Scientist: The target is CutA1, a divalent ion tolerance protein from Pterygota: MEYEPGTHSVAYVTAPNDETAKKIARGLVENKLAACVNIIPQITSIYEWKDKIEEDSEVLMMIKTRTSIIEELTKYVRENHPYEVCEVITLPIQSGNPPYLKWLGEAVKEKN

The starting design is a 79-residue minibinder: GLRAQVDRKAEELRAAAERGDPDFPRIKEEYRELYRKAVREANGGEPPHRRTLRDPAAAAFVMRSLRAYWEAQDIYRRQ

Structure prediction before any mutation:
Amino acid sequence: MEYEPGTHSVAYVTAPNDETAKKIARGLVENKLAACVNIIPQITSIYEWKDKIEEDSEVLMMIKTRTSIIEELTKYVRENHPYEVCEVITLPIQSGNPPYLKWLGEAVKEKN
Amino acid sequence: GLRAQVDRKAEELRAAAERGDPDFPRIKEEYRELYRKAVREANGGEPPHRRTLRDPAAAAFVMRSLRAYWEAQDIYRRQ
């Protein structure tokens, strides 16, 4: 079956530390809300806060999932994240290795 | 204070998880609401954000509370 662009997505989520990233990642996979989570252990976050440019050391999660489940994935991240307004943004997957894309779809539950 | 109330509510949440309490979803939401209130009070009225974890006392409370929440969810899932 041919992959339709956008059927799957990558979600990016920042976490303050490795412990948080791993706990959320395990939960996403266990609940079939994600097929795979790559954890990038050292990023620098640069942003403006109360008129000053701030820098933090954080962790980045790259989450591969079905586009149809993103709402539920976002809710899970929000409920388990130390920040109340946590970063969850998504990008559609245009294309990829067919057997990998097939596996990705099989690993993630479908929207009810 | 509110922090002490959160710590006591965490005990209730864990106990509910251990017994497989059908009210666990409600007790969990009550824990989250109390936690948010406690953090905001300690954080000058602002919700917990990335700068909150730069303060050691705030970070300790946030992570302690979040770990209690995660653990209770794991226990409940195993029921």

Where do they meet?

Colleague: The binder's helix 2, the following loop, and helices 3 and 4 face the target. They reach its helical residues E19, T20, K23, E79 and N80, strand residues around Y47 and E54, and the loop carrying P82, Y83 and E84. Every structure and outcome here is computed, not measured. Each variant is compared with the reference, the best design so far.

Scientist: Does binding survive the binder mutations R36->Y and R77->W intact?

Colleague: Yes, it is predicted to hold. Y36, in helix 2, rests against target E84, which the arginine only grazed. W77, in helix 4, gives up faint contacts with target E30 and N31. With no net gain, the starting design remains the reference.

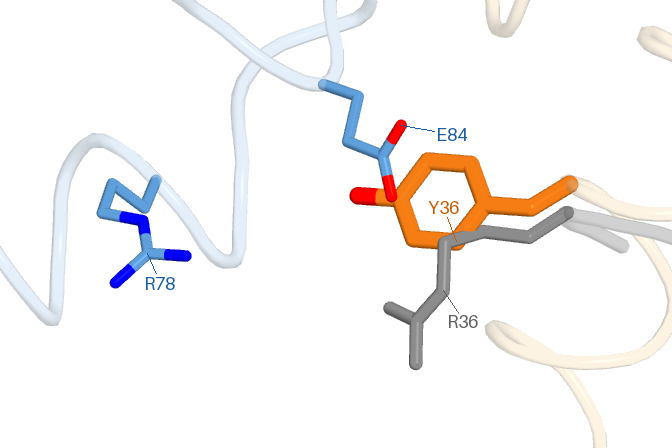
R36->Y near target R78 and E84, with the old side chain gray, the new one orange and target residues blue. The close-ups each come from a single predicted structure, whose polar contacts are dashed; the text goes by what most predictions agree on, which may be fewer bonds.

Scientist: Would R32->W be worth keeping?

Colleague: No, predicted binding declines. This helix 2 position lies against target E79, and tryptophan reaches N80 too. However, binder W70 loses its hydrogen bond to N80's backbone, so the bulky ring may disturb its neighbor.

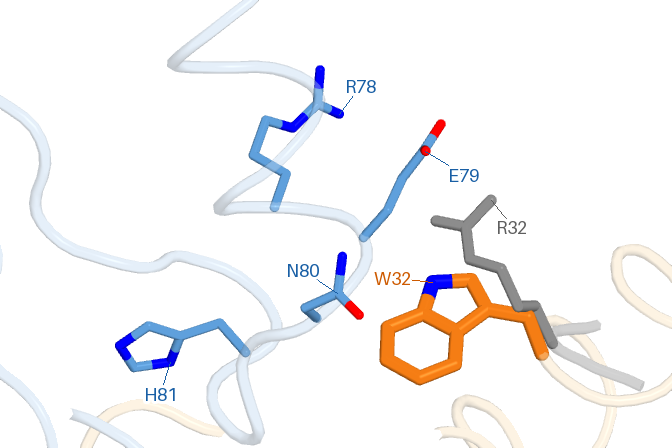
R32->W beside target E79 and N80.

Scientist: True or false: W70->R strengthens binding.

Colleague: False; predicted binding gets far weaker. From helix 4, W70 lies across target E19, T20, K23 and N80 and hydrogen-bonds to N80's backbone. With arginine, no reliable bound arrangement emerges. A flexible, charged chain probably cannot replace that broad ring.

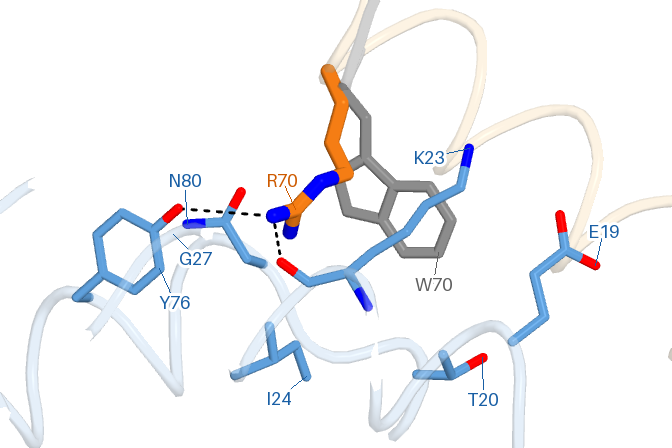
W70->R among target E19, T20, K23 and N80.

Scientist: Does binding withstand P47->A with M63->F?

Colleague: Yes, the prediction is about level. In the loop, alanine touches target E84 as proline did. In helix 4, F63 settles against target N17 and P82, where methionine made only glancing contacts nearby. The extra packing brings no evident benefit, and neither mutation stays.

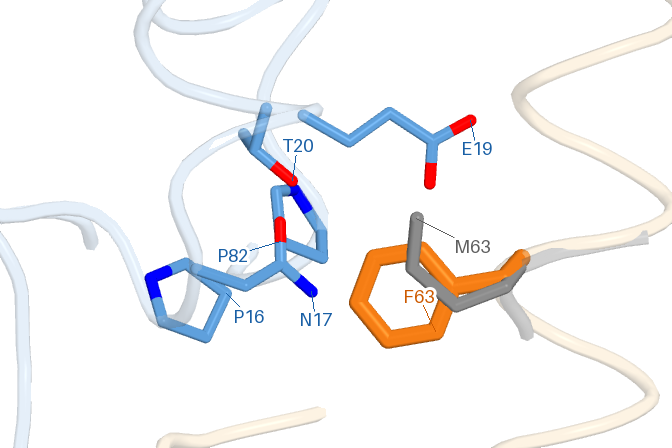
M63->F near target N17 and P82.

Scientist: Is R67->Q worth adopting?

Colleague: Not especially; modelled binding barely changes. This helix 4 residue trades a salt bridge to target E19 for a hydrogen bond, suggesting that a neutral polar partner suffices.

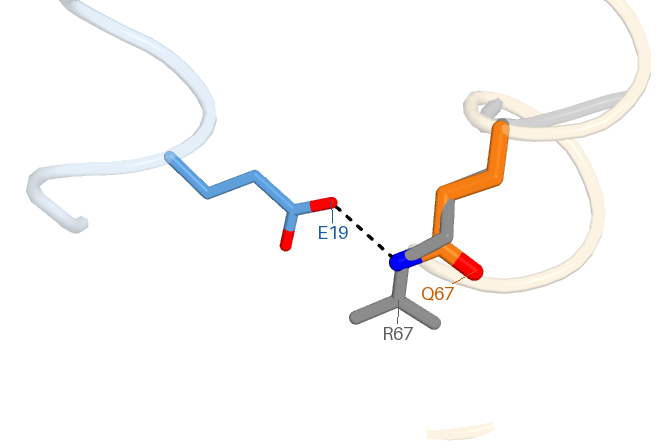
R67->Q facing target E19.

Scientist: True or false: H49->N tightens binding.

Colleague: True, predicted binding improves, and this becomes the reference. The loop histidine leaned on target W49, whereas asparagine just brushes Y83. Binder Y35 gains a hydrogen bond to target P82's backbone and binder R54 gains one to Y47, while binder R51 lets go of E54. The smaller residue may let its surroundings settle better.

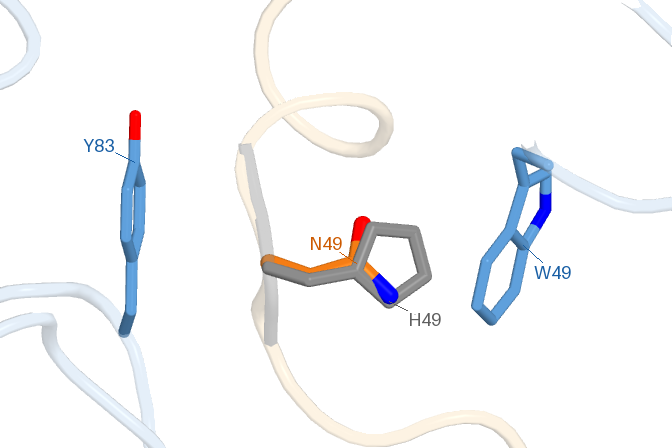
H49->N near target W49 and Y83.

Scientist: Does binding come through R36->Q intact?

Colleague: Yes, it is predicted to stay much the same, so the reference stands. Glutamine lies against target E84 as arginine does in the reference, so positive charge seems optional here.

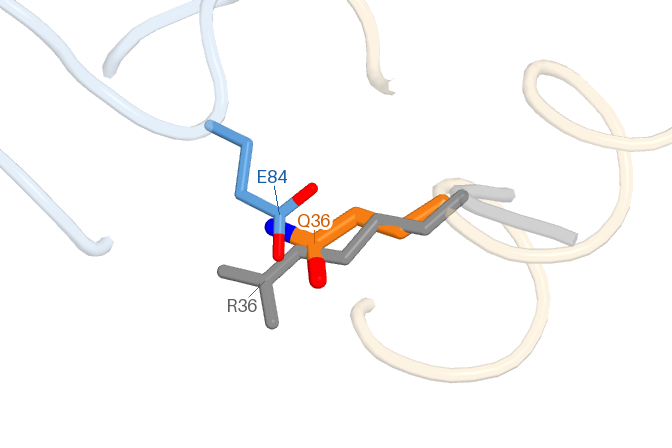
R36->Q beside target E84.

Scientist: If R54->M were adopted, would it be worth keeping?

Colleague: No, computed binding declines. In helix 3, R54 forms salt bridges with target E54 and D56 and a hydrogen bond with Y47. Methionine merely skims D56. A nonpolar chain plausibly suits this acidic patch poorly, even though binder R51 regains target E54.

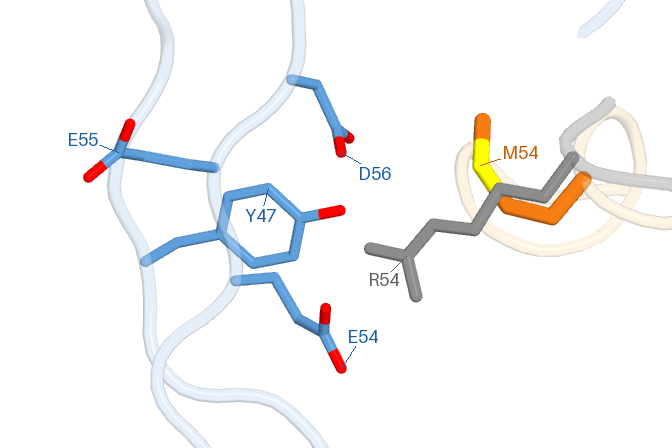
R54->M near target Y47, E54 and D56.

Scientist: True or false: R36->E with R67->K strengthens binding.

Colleague: False; the prediction is weaker. K67 preserves the salt bridge to target E19, but E36 puts a negative charge beside target E84. Repulsion is the likelier culprit, though the paired mutations leave that unproven.

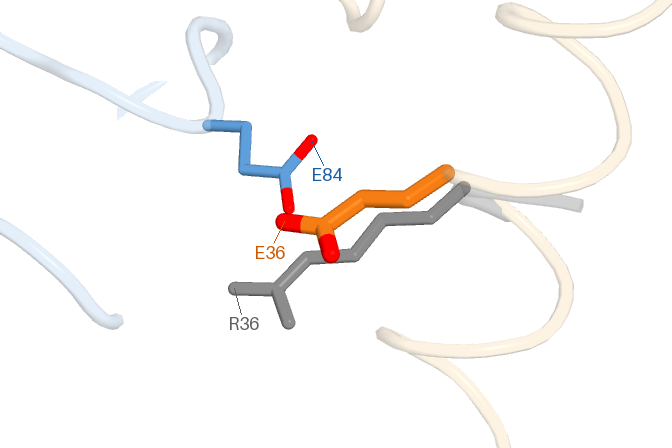
R36->E next to target E84.

Scientist: Does binding survive Y35->E with R54->Q?

Colleague: Yes, it is predicted to be about unchanged, and the reference stays. E35, in helix 2, loses tyrosine's hydrogen bond to target P82, and Q54 only grazes D56. Binder R51 picks up packing against target Y47 and E54. Glutamine's polarity might suit the patch better than methionine, but the contacts don't really explain why these losses are tolerated.

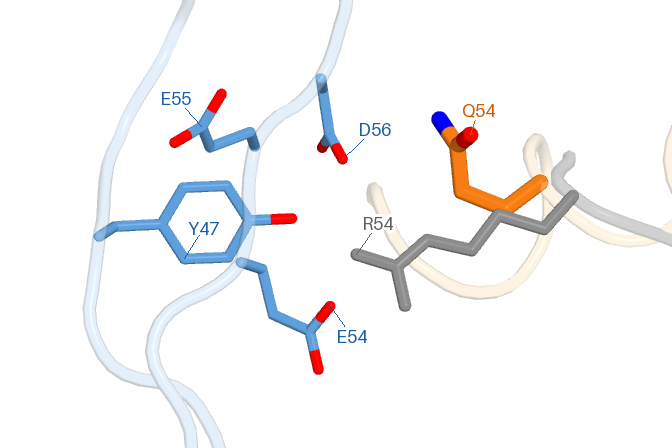
R54->Q near target Y47, E54 and D56.

Scientist: Would P47->M with R50->M be worth keeping?

Colleague: No, predicted binding falls sharply. M47 still touches target E84. R50, in helix 3, nestles against target Y47 and Y83 and forms salt bridges with E58 and E87, while methionine keeps only faint contacts. Binder P48 also loses its backbone hydrogen bond to E84. Losing arginine in this aromatic, acidic niche probably dominates, though neither mutation appears alone.

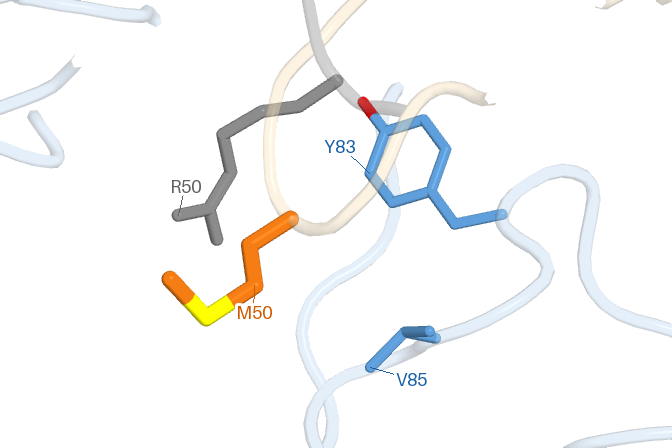
R50->M near target Y83 and V85, with the old binder overlaid on the new pose.

Scientist: True or false: W70->R helps now that the binder carries N49.

Colleague: False; predicted binding is again far weaker. Tryptophan's contacts with target E19, T20, K23 and N80 give way to no dependable pose. The improved loop apparently cannot compensate.

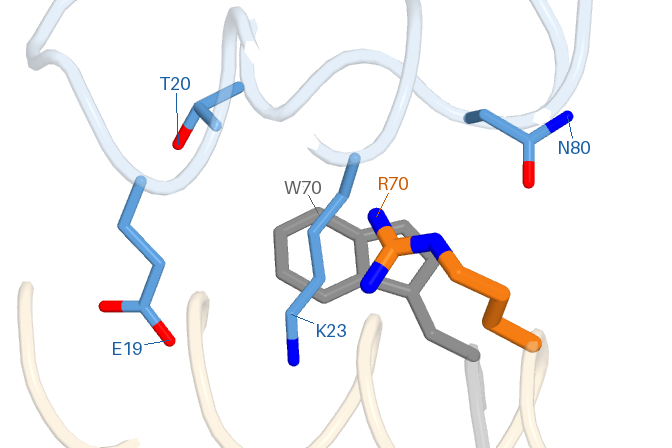
W70->R in the N49 binder, near target E19, T20, K23 and N80.

Scientist: Does binding stay intact with R32->N and Y35->H?

Colleague: No, it weakens in the prediction. R32 lightly touched target R78 and E79, and Y35 hydrogen-bonded to P82's backbone; neither replacement holds a contact. Binder Y69 also loses its hydrogen bond to target E79. Shorter side chains may fall short of the target, but the blame can't be divided.

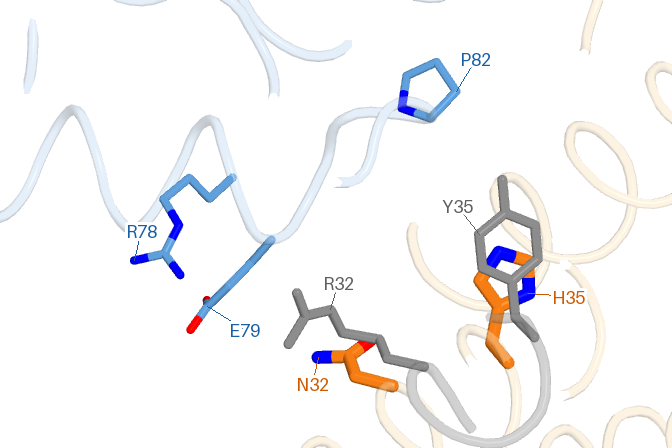
R32->N and Y35->H near target R78, E79 and P82.

Scientist: Is P48->W worth adopting?

Colleague: Yes, predicted binding improves, making this the reference. Proline's backbone hydrogen bond to target E84 goes, but tryptophan lies against target W49 and V85. Binder N49 now hydrogen-bonds to the backbone of P82 and E84, and binder R50 to target S45. The ring probably covers nonpolar surface while the loop finds a new grip.

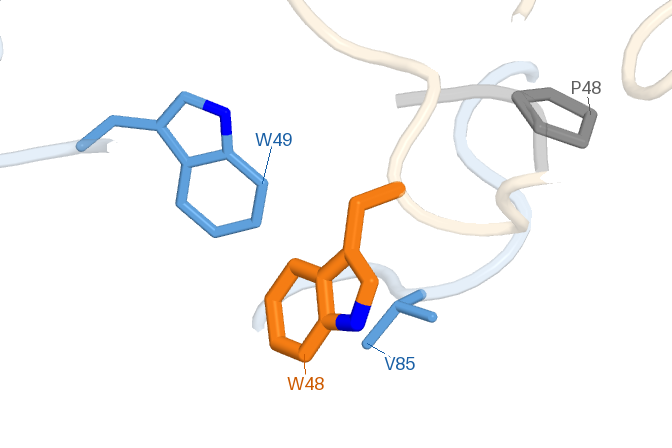
P48->W against target W49 and V85, with the old binder overlaid on the new pose.

Scientist: True or false: L66->R strengthens binding.

Colleague: False; modelled binding gets weaker. This helix 4 leucine sits against target H81 and P82. Arginine still touches P82 and hydrogen-bonds to the backbone of E79 and H81, but binder R32 loses its bonds to those same residues. It seems to displace a neighbor while bringing charge into a spot suited to leucine.

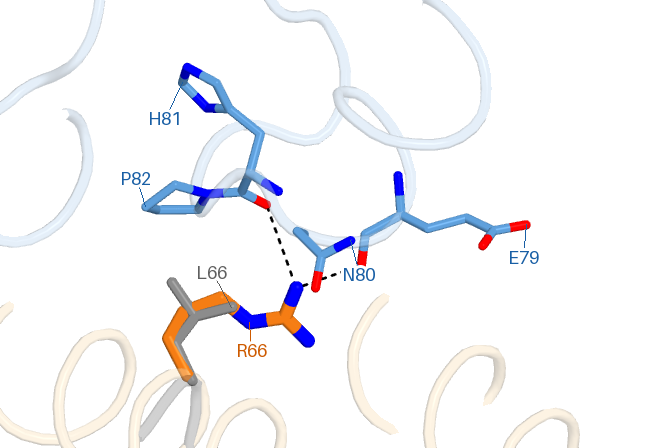
L66->R near target E79, H81 and P82.

Scientist: Does binding survive T52->L with A59->R?

Colleague: Yes, and it is predicted to improve, so both carry forward. Position 52, in helix 3, makes no lasting target contact either way. R59, in helix 4, brushes target P16 and N17, which alanine didn't reach. Binder R67 gains packing against target E19, while binder R32 and Y35 lose hydrogen bonds. These contacts don't explain the gain, and neither mutation can take sole credit.

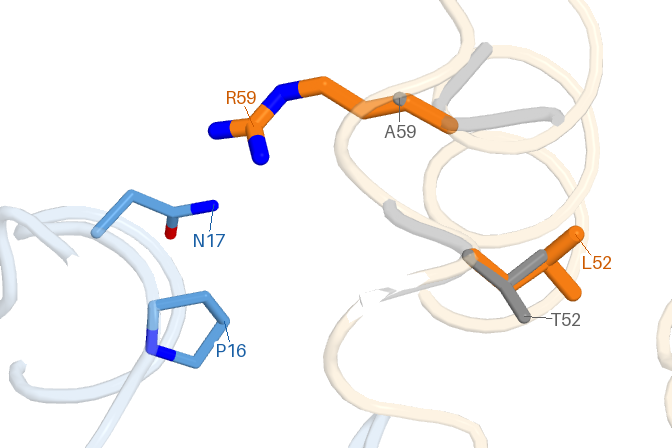
A59->R and T52->L, with target P16 and N17.

Scientist: Which design is best overall?

Colleague: The one combining P48->W, H49->N, T52->L and A59->R. It has a confidently modelled interface and is predicted to bind far better than the start: GLRAQVDRKAEELRAAAERGDPDFPRIKEEYRELYRKAVREANGGEPWNRRLLRDPAARAFVMRSLRAYWEAQDIYRRQ

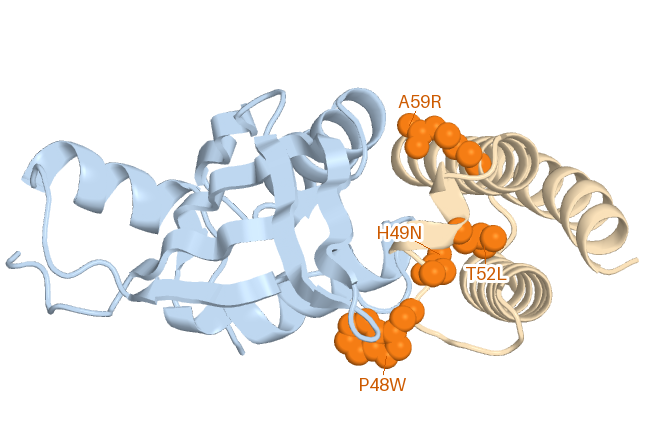
The final complex, with the target pale blue, the binder pale orange and side chains that differ from the start as orange spheres.

Scientist: So what does this target want from a binder?

Colleague: The predictions favor tryptophan at binder position 70, spanning target E19, T20, K23 and N80, and probably arginine at 50, among the strand acids and tyrosines. In the loop, they favor a large aromatic at 48 against target W49 and V85, with asparagine at 49 to bond to the target's backbone. Leucine suits 66, beside target P82. Position 54 seems to prefer a polar residue, and arginine fares best of those tried at 32. Positions 36 and 67 tolerate glutamine.

The predictions argue against arginine at 66 or 70, tryptophan at 32, methionine facing the acidic strands and, more tentatively, a negative charge beside target E84. Added contacts need checking against what neighboring residues lose.